# Designing a minibinder against Periweissella FliH

The target is the flagellar assembly protein FliH/type III secretion system HrpE domain-containing protein from Periweissella.

Target sequence: MELSNNVWKQAKVIDNNAPKPIITESLIELVVESDDQTVQAINAANQELRQQIMTKAQEAAEALKSQAFTEGQAAGYEDGYQEGKLAGDQMAQQISFEAEQNYAAAQAEIATYLRDKEAEIVAFAVEMAGEIVKKQITLDETTIGTILAPILMNLAQPDQLVTVTANPVHHDILAAKLDDKKMKFLIFTI

Starting binder: GAEELARIVERSLARIEKYGPRHQRILKEFLIKLLLIVYDASQNGPEGAEEATEQAIREAAEAIAQ

Folding the sequences together gives this model.
């Protein structure tokens, strides 16, 4: 299209006074030759400068691109890490809170069940006591021993001690009815 | 007599079997204490029987409360 950069090859000759004929041929030839070599040197320098500018611009663009990639990757990792940590911490807290609530509710339910069961067991024990005491049965030593022995033998376990709160006089009655091996796990107290 | 007491004890043991192991143990230990209270009272005549009744009820409440 246009050759705007070429305008200076001829018009920018330093010797604009070249029309004055001091040494016409050799001065004019010297100025013209000098102008041509100077213009070629200027054009070569301009081409080199343009290459240096393009190289620098390309290097800067690559550096900016690499820096933007690195910064974007680091920022994305940090944002993802912080978001994940926050969500994980919140989920862990929620799970722990719900577990504590479930445990407390279960404990309360067990306490209520045990309280109700204890009342039932007390009523049964009182009923049993009434049936036995009200009979007013005359008992001898042999009869009571025969009745007690199976109960004591069922309670006496190798890994458990059985405490019997009884008058020490009864020790011989109970000992006579029990296996010697099971007697080692019974404790008689008043 | 004594056969009737043995029958009551057998029924009581059968009812005790309906409970869990811990309560079975507590109730069997209580049954042993109760039978010995009744035996001791039977040596003292009718006055002992009334005292045994009150003692047995008190001990039933205390044994289960633990």
């Amino acid at each position: 299209m246009e050759l705007s950069n070429n305008v200076w090859k001829q018009a920018k000759v330093i010797d604009n006074n070249a029309p004055k004929p001091i040494i016409t041929e050799s001065l004019i030839e010297l100025v013209v030759e000098s102008d041509d070599q100077t213009v070629q040197a200027i054009n070569a320098a301009n081409q080199e400068l343009r290459q240096q500018i393009m190289t620098k611009a390309q290097e800067a663009a690559e550096a900016l691109k690499s820096q933007a990639f690195t910064e974007g990757q680091a920022a994305g990792y940090e944002d993802g890490y912080q978001e994940g940590k926050l969500a994980g911490d919140q989920m862990a807290q929620q799970i722990s809170f719900e577990a504590e609530q479930n445990y407390a509710a279960a404990q309360a339910e067990i306490a209520t069940y045990l309280r109700d069961k204890e009342a039932e067991i007390v009523a049964f024990a009182v009923e049993m006591a009434g049936e036995i005491v009200k009979k007013q049965i005359t008992l001898d030593e042999t009869t009571i021993g025969t009745i007690l022995a199976p109960i004591l033998m069922n309670l006496a376990q190798p890994d458990q001690l059985v405490t019997v709160t009884a008058n020490p006089v009864h020790h011989d009655i109970l000992a006579a009815k029990l296996d010697d091996k099971k007697m080692k796990f019974l404790i008689f107290t008043i | 007599g004594a056969e009737e007491l043995a029958r009551i004890v057998e029924r009581s043991l059968a009812r005790i079997e309906k409970y869990g192991p811990r309560h079975q143990r507590i109730l069997k230990e209580f049954l042993i204490k109760l039978l010995l209270i009744v035996y001791d009272a039977s040596q003292n005549g009718p006055e002992g029987a009334e005292e045994a009744t009150e003692q047995a009820i008190r001990e039933a409440a205390e044994a289960i409360a633990q």

All structures here are computed, so every effect on binding is a prediction rather than a measurement.

1. The first candidate is Tyr19Asp, at a binder loop residue that rests on target Ile121 and Phe124. Relative to the starting design, it makes the predicted interaction much weaker. No reliable pose emerges, probably because a short, charged side chain cannot cover this hydrophobic patch.

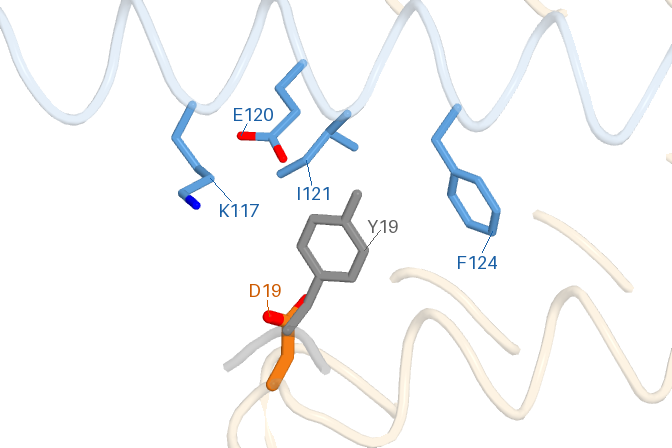
Tyr19Asp laid onto the earlier pose near target Glu120, Ile121 and Phe124, with the old side chain gray, the new one orange and target residues blue. Only one of the repeated predictions is pictured each time, with dashes for its possible hydrogen bonds; the text goes by what most predictions agree on, which may be fewer bonds.

2. Leu5Thr + Leu27Ile + Ala52Val alters all three binder helices. Leu5 contacts target Ile132, Ile137, Leu139 and Ile147, Leu27 contacts target Ile121 and Phe124, and Ala52 has no steady partner. The model suggests looser binding than the start. The pose is uncertain, but a small, polar threonine plausibly suits this greasy site poorly.

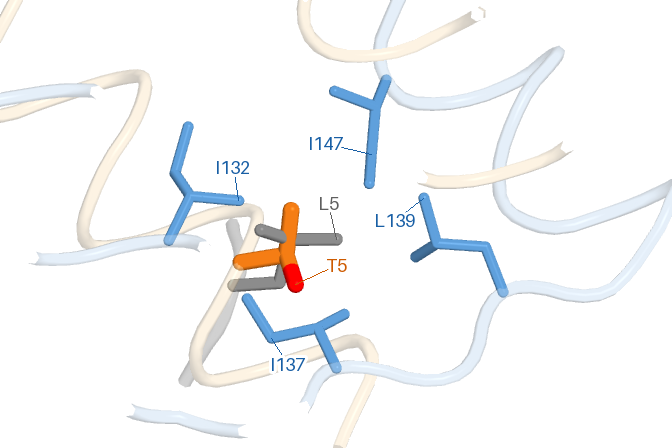
Leu5Thr near target Ile132, Ile137, Leu139 and Ile147.

3. Arg25Met + Lys33Met + Leu34Gly falls in helix 2. Arg25 hydrogen-bonds to target Gln160 and the Leu161 backbone, Lys33 grazes target Thr165, and Leu34 packs against target Ala129 and Ile132. This candidate is predicted to bind about as before. The methionines meet target Gln160 and Thr165, perhaps offsetting the lost contacts. The starting design stays.

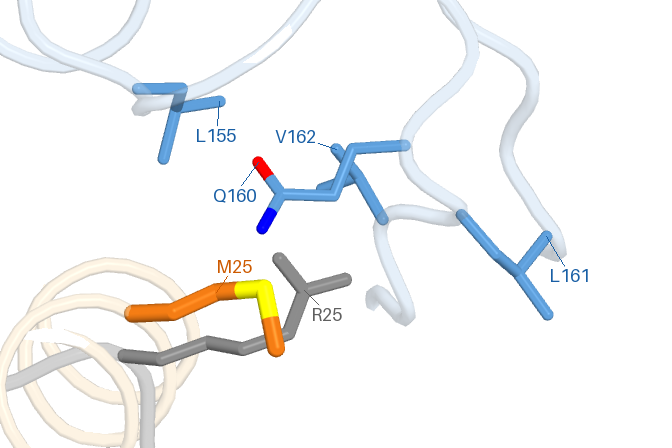
Arg25Met near target Leu155, Gln160, Leu161 and Val162.

4. Ser42Asn lengthens a helix 2 residue that only brushes the target loop from Ile137 to Leu139. In the model, it leaves the binder better at binding. Asn42 lies against target Thr138 and hydrogen-bonds to the Ile137 backbone, so the longer amide apparently bridges a gap that serine cannot. This becomes the best design so far.

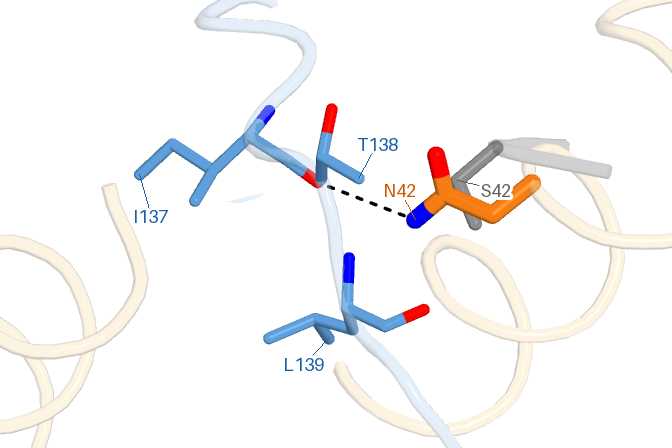
Ser42Asn beside target Ile137, Thr138 and Leu139.

5. In Lys28Ala + Glu29Arg + Ala65Ser, the outgoing Lys28 hydrogen-bonds to target Asn154 and touches Leu155. Glu29 skims target Leu155, Val162 and Thr163, and Ala65 skims target Glu118. Relative to the best design so far, the predicted interaction is stronger. Ala28 gives up the hydrogen bond, but Arg29 bonds to both the backbone and side chain of target Thr163. Its reach is a likely contributor, though untested alone. All three mutations carry forward.

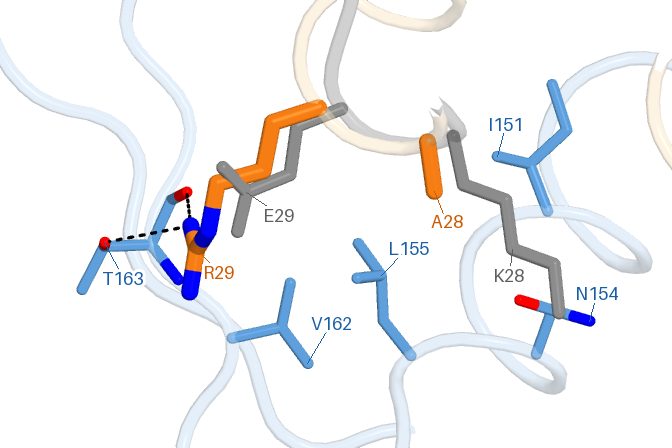
Lys28Ala + Glu29Arg near target Asn154, Leu155, Val162 and Thr163.

6. Tyr39Asp replaces a helix 2 ring lying among target Leu139, Asp140, Glu141, Ile144 and His170. The modeled complex suggests that this loosens binding. Asp39 gains a hydrogen bond to target His170 but loses the loop from Leu139 to Glu141. One polar bond seems poor compensation for broad packing, especially with two target acids nearby.

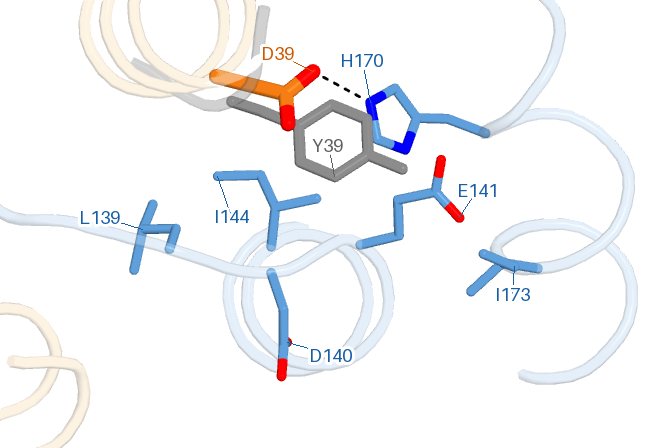
Tyr39Asp among target Leu139, Asp140, Glu141, Ile144 and His170.

7. Next is Ala2Glu + Tyr19Phe + Ser65Leu. Ala2 touches target Thr143, Tyr19 covers target Ile121 and Phe124, and Ser65 grazes target Glu118. The binder is now expected to bind less readily. Phe19 keeps the ring contacts and adds target Glu120, while Glu2 and Leu65 meet the same partners as before. These contacts do not explain the loss.

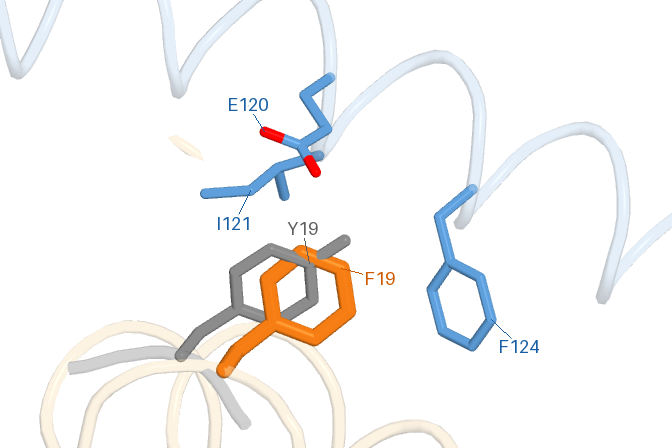
Tyr19Phe near target Glu120, Ile121 and Phe124.

8. Val38Ala + Tyr39Phe + Ile64Val trims three side chains. Val38 contacts target Ile132, Val133 and Leu139, Tyr39 occupies its site beside target His170, and Ile64, in helix 3, contacts target Glu118, Ile121 and Val122. In this model, the binder appears better at binding. Phe39 keeps the tyrosine's partners and adds target Ile173, while Ala38 and Val64 touch less. The trimming may let the ring settle more closely, but no mutation is isolated. This is now the best design so far.

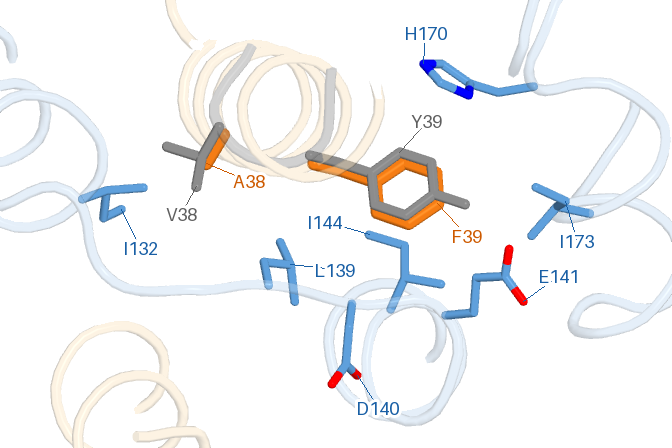
Val38Ala + Tyr39Phe near target Ile132, Leu139, Ile144, His170 and Ile173.

9. Lys33Trp changes a residue that now lies along a target strand, touching Val164 and hydrogen-bonding to the backbone and side chain of Thr165. The predicted interaction becomes much weaker, with no dependable pose. Since flexible methionine was tolerated in candidate 3, the rigid bulk of tryptophan may matter more than the lost charge.

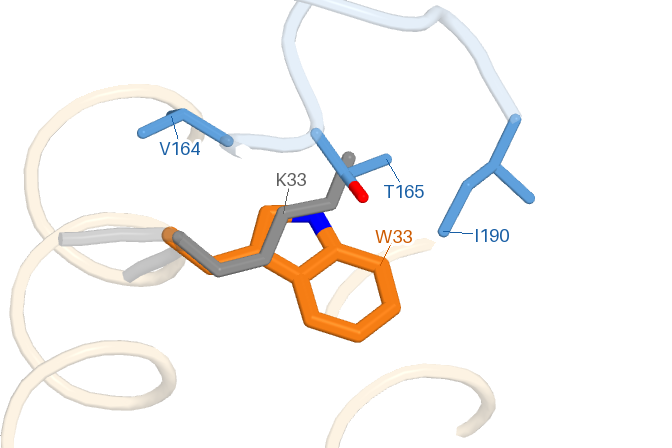
Lys33Trp near target Val164, Thr165 and Ile190.

10. Leu27Val + Asp40Glu + Gln43Asp spans helix 2. Leu27 rests on target Ile121 and Phe124, Asp40 hydrogen-bonds to target Asn167 and His170, and Gln43 bonds to target Glu141. The model suggests far looser binding. Val27 scarcely reaches its patch, Glu40 loses both bonds, and Asp43 bonds to target His170 instead. Side-chain length probably matters at these sites, though the effects cannot be separated.

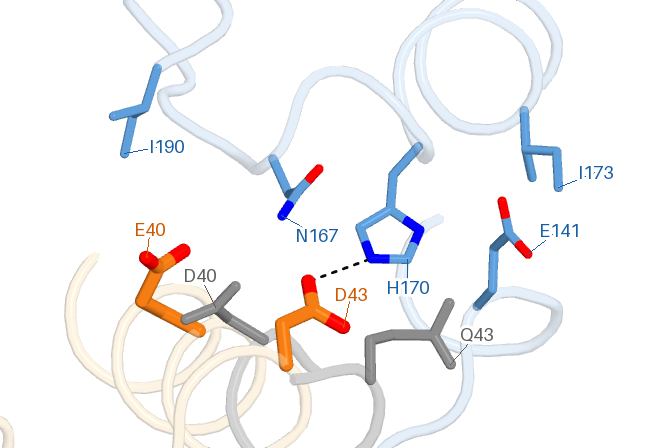
Asp40Glu + Gln43Asp near target Glu141, Asn167 and His170.

11. In Leu5Arg + Arg15Trp + Phe39Tyr, the outgoing Leu5 contacts target Ile132 and Leu139. Arg15, in helix 1, lies on target Phe124 and forms a salt bridge with Glu127, while Phe39 sits beside target His170. The binder is predicted to bind much less readily. Arg5 shifts to target Thr143 and Ile147, and Trp15 loses the salt bridge. These seem likelier causes than Tyr39, which keeps most ring contacts and served in earlier designs.

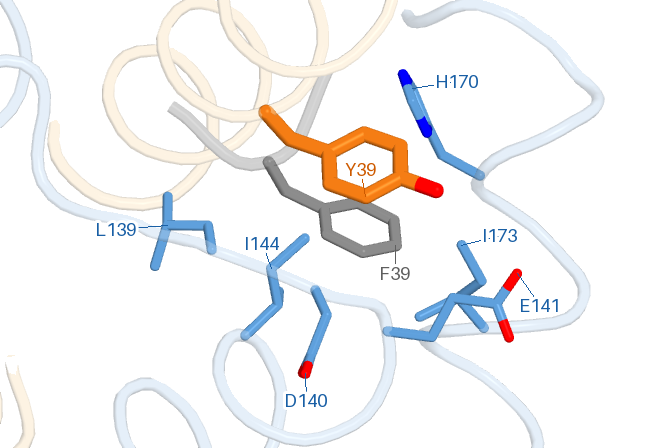
Phe39Tyr among target Leu139, Glu141, Ile144, His170 and Ile173.

12. Asn42Asp puts a charge on a residue that now hydrogen-bonds to the backbone of target Leu139. In the model, the binder is left worse at binding. Asp42 retains that bond, so the cost may come from placing an acid near target Asp140 and Glu141. Binder Lys33 also loses some contact with the target strand.

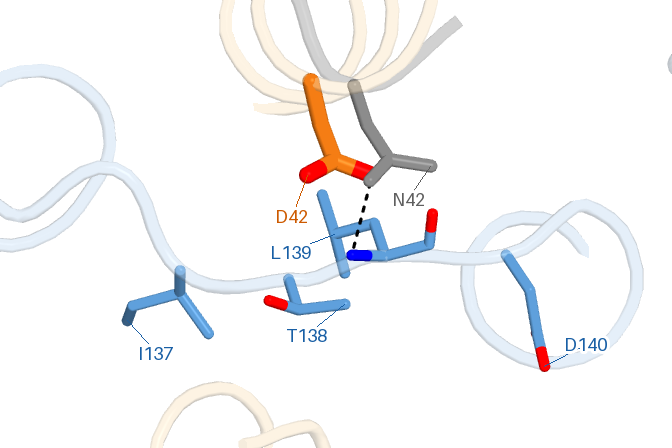
Asn42Asp beside target Ile137, Thr138, Leu139 and Asp140.

13. Arg15Phe + Leu36Ile + Ala38Tyr changes the partner of target Glu127 and two lightly engaged residues. Leu36 skims target Leu148 and Val164, among others, and Ala38 skims target Ile132 and Leu139. The predicted interaction is much weaker, and no credible pose is found. Phenylalanine cannot form the salt bridge, and tyrosine may overcrowd a site that accepts alanine or valine.

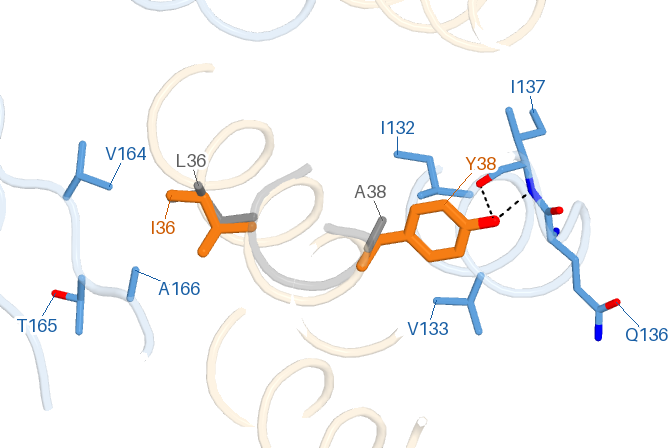
Leu36Ile + Ala38Tyr near target Ile132, Val133, Ile137 and Val164.

14. Arg15Tyr alone replaces the residue that contacts target Phe124 and Glu127. The modeled complex suggests looser binding. Tyr15 still lies on target Phe124, but the salt bridge is gone. Together with candidates 11 and 13, this implies that an aromatic ring cannot stand in for the positive charge.

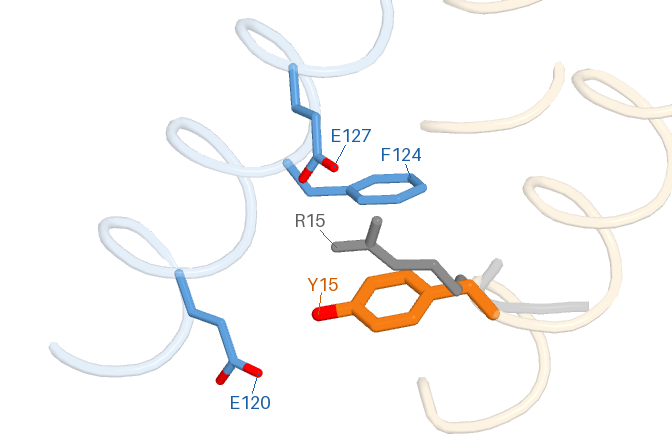
Arg15Tyr near target Glu120, Phe124 and Glu127.

15. Ile32Tyr + Leu35Val + Phe39Trp reshapes the hydrophobic face of helix 2. Ile32 contacts target Leu148, Ile151, Leu152, Leu155 and Val164, Leu35 contacts target Leu139, Ile147 and Leu148, and Phe39 adjoins target His170. The binder is expected to bind less readily. On the target, Tyr32 loses Ile151 and Leu155, Val35 loses Leu139, and Trp39 trades Asp140 and Glu141 for Leu174. Shape seems to count as well as hydrophobicity.

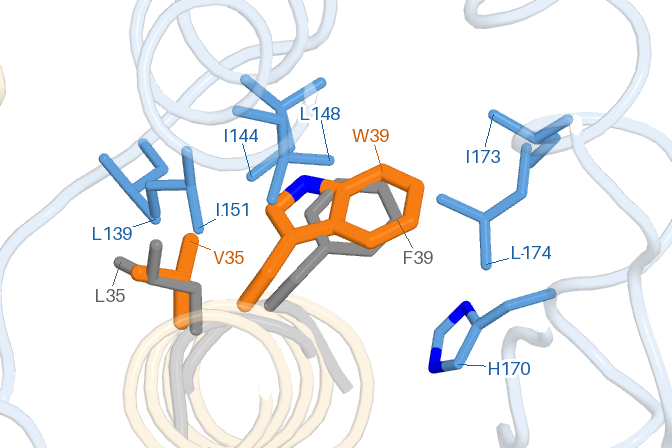
Leu35Val + Phe39Trp near target Leu139, Ile144, Leu148, His170 and Leu174.

16. Leu13Met + Ile16Thr + Asn42His alters residues that contact target Ile151, Phe124 and Leu139, respectively. In this model, the binder appears worse at binding. Met13 and Thr16 keep their partners, and His42 lies along the target loop without the backbone hydrogen bond. That loss may contribute, as may threonine's smaller nonpolar surface.

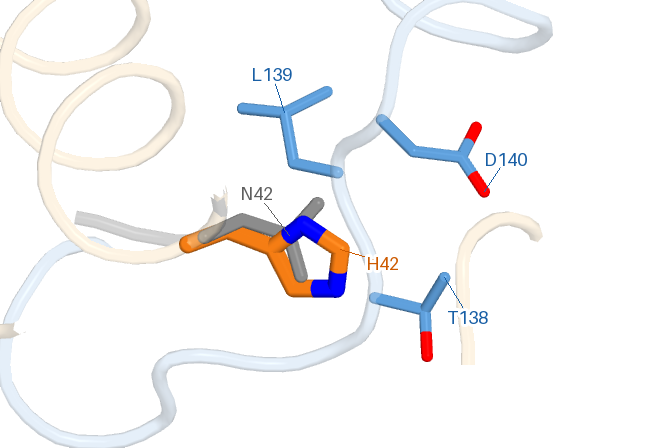
Asn42His beside target Thr138, Leu139 and Asp140.

17. In Ile8Met + Arg29Met + Phe30Ser, the outgoing Ile8 touches target Glu131 and Ile132. Arg29 lies on target Val162 and Val164 and bonds to the Thr163 backbone, while Phe30 covers target Ala125 and Met128. The predicted interaction is weaker. Met8 keeps its partners, but Met29 leaves the strand for target Leu155, and Ser30 makes no steady contact. Either loss could account for the decline.

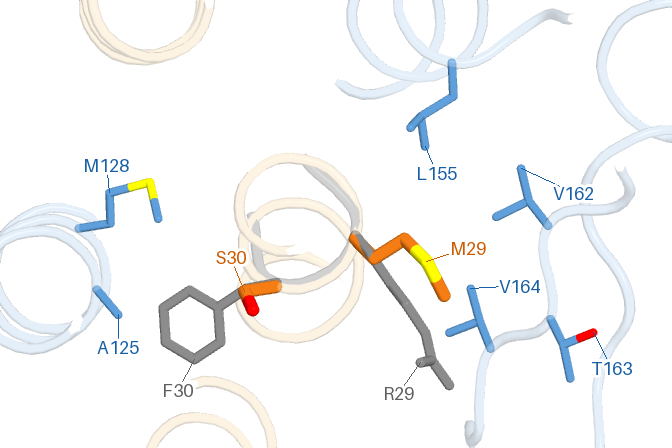
Arg29Met + Phe30Ser near target Ala125, Met128, Leu155, Thr163 and Val164.

The best design overall is candidate 8, which is predicted to bind far better than the start. It carries Lys28Ala + Glu29Arg + Val38Ala + Tyr39Phe + Ser42Asn + Ile64Val + Ala65Ser.

Final binder: GAEELARIVERSLARIEKYGPRHQRILARFLIKLLLIAFDANQNGPEGAEEATEQAIREAAEAVSQ

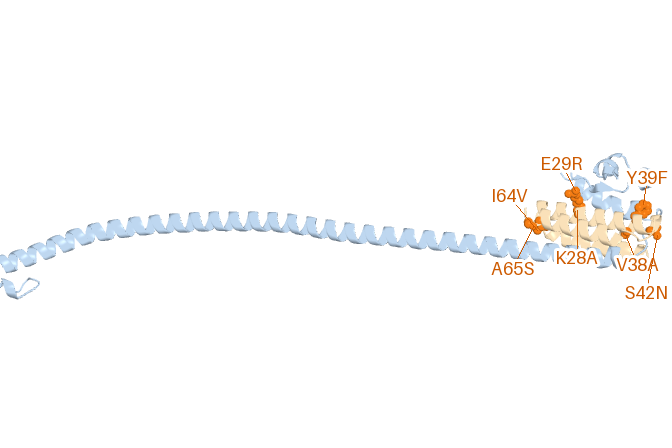
The final complex, with the target pale blue, the binder pale orange and side chains that differ from the start as orange spheres.

For this target, the predictions favor a well-fitted hydrophobic face. Binder Tyr19 and Leu27 cover target Ile121 and Phe124, and binder Phe30 covers target Ala125 and Met128. Aliphatic side chains at binder positions 5, 32 and 35 meet the surface that includes target Ile132, Leu139, Leu148 and Ile151. Position 39 suits phenylalanine or tyrosine, with a small neighbor at 38.

Around this face, the predictions favor polar side chains of the right length and charge: binder Arg15 for target Glu127, binder Arg29 and Lys33 for target Thr163 and Thr165, binder Asp40 for target Asn167 and His170, and binder Asn42 for the target loop backbone. They disfavor aspartate at binder positions 19, 39 and 42, an aromatic ring at 15, and tryptophan at 33. Polar residues at 5 or 30 and tyrosine at 38 also look unfavorable, though that evidence comes only from combined mutations.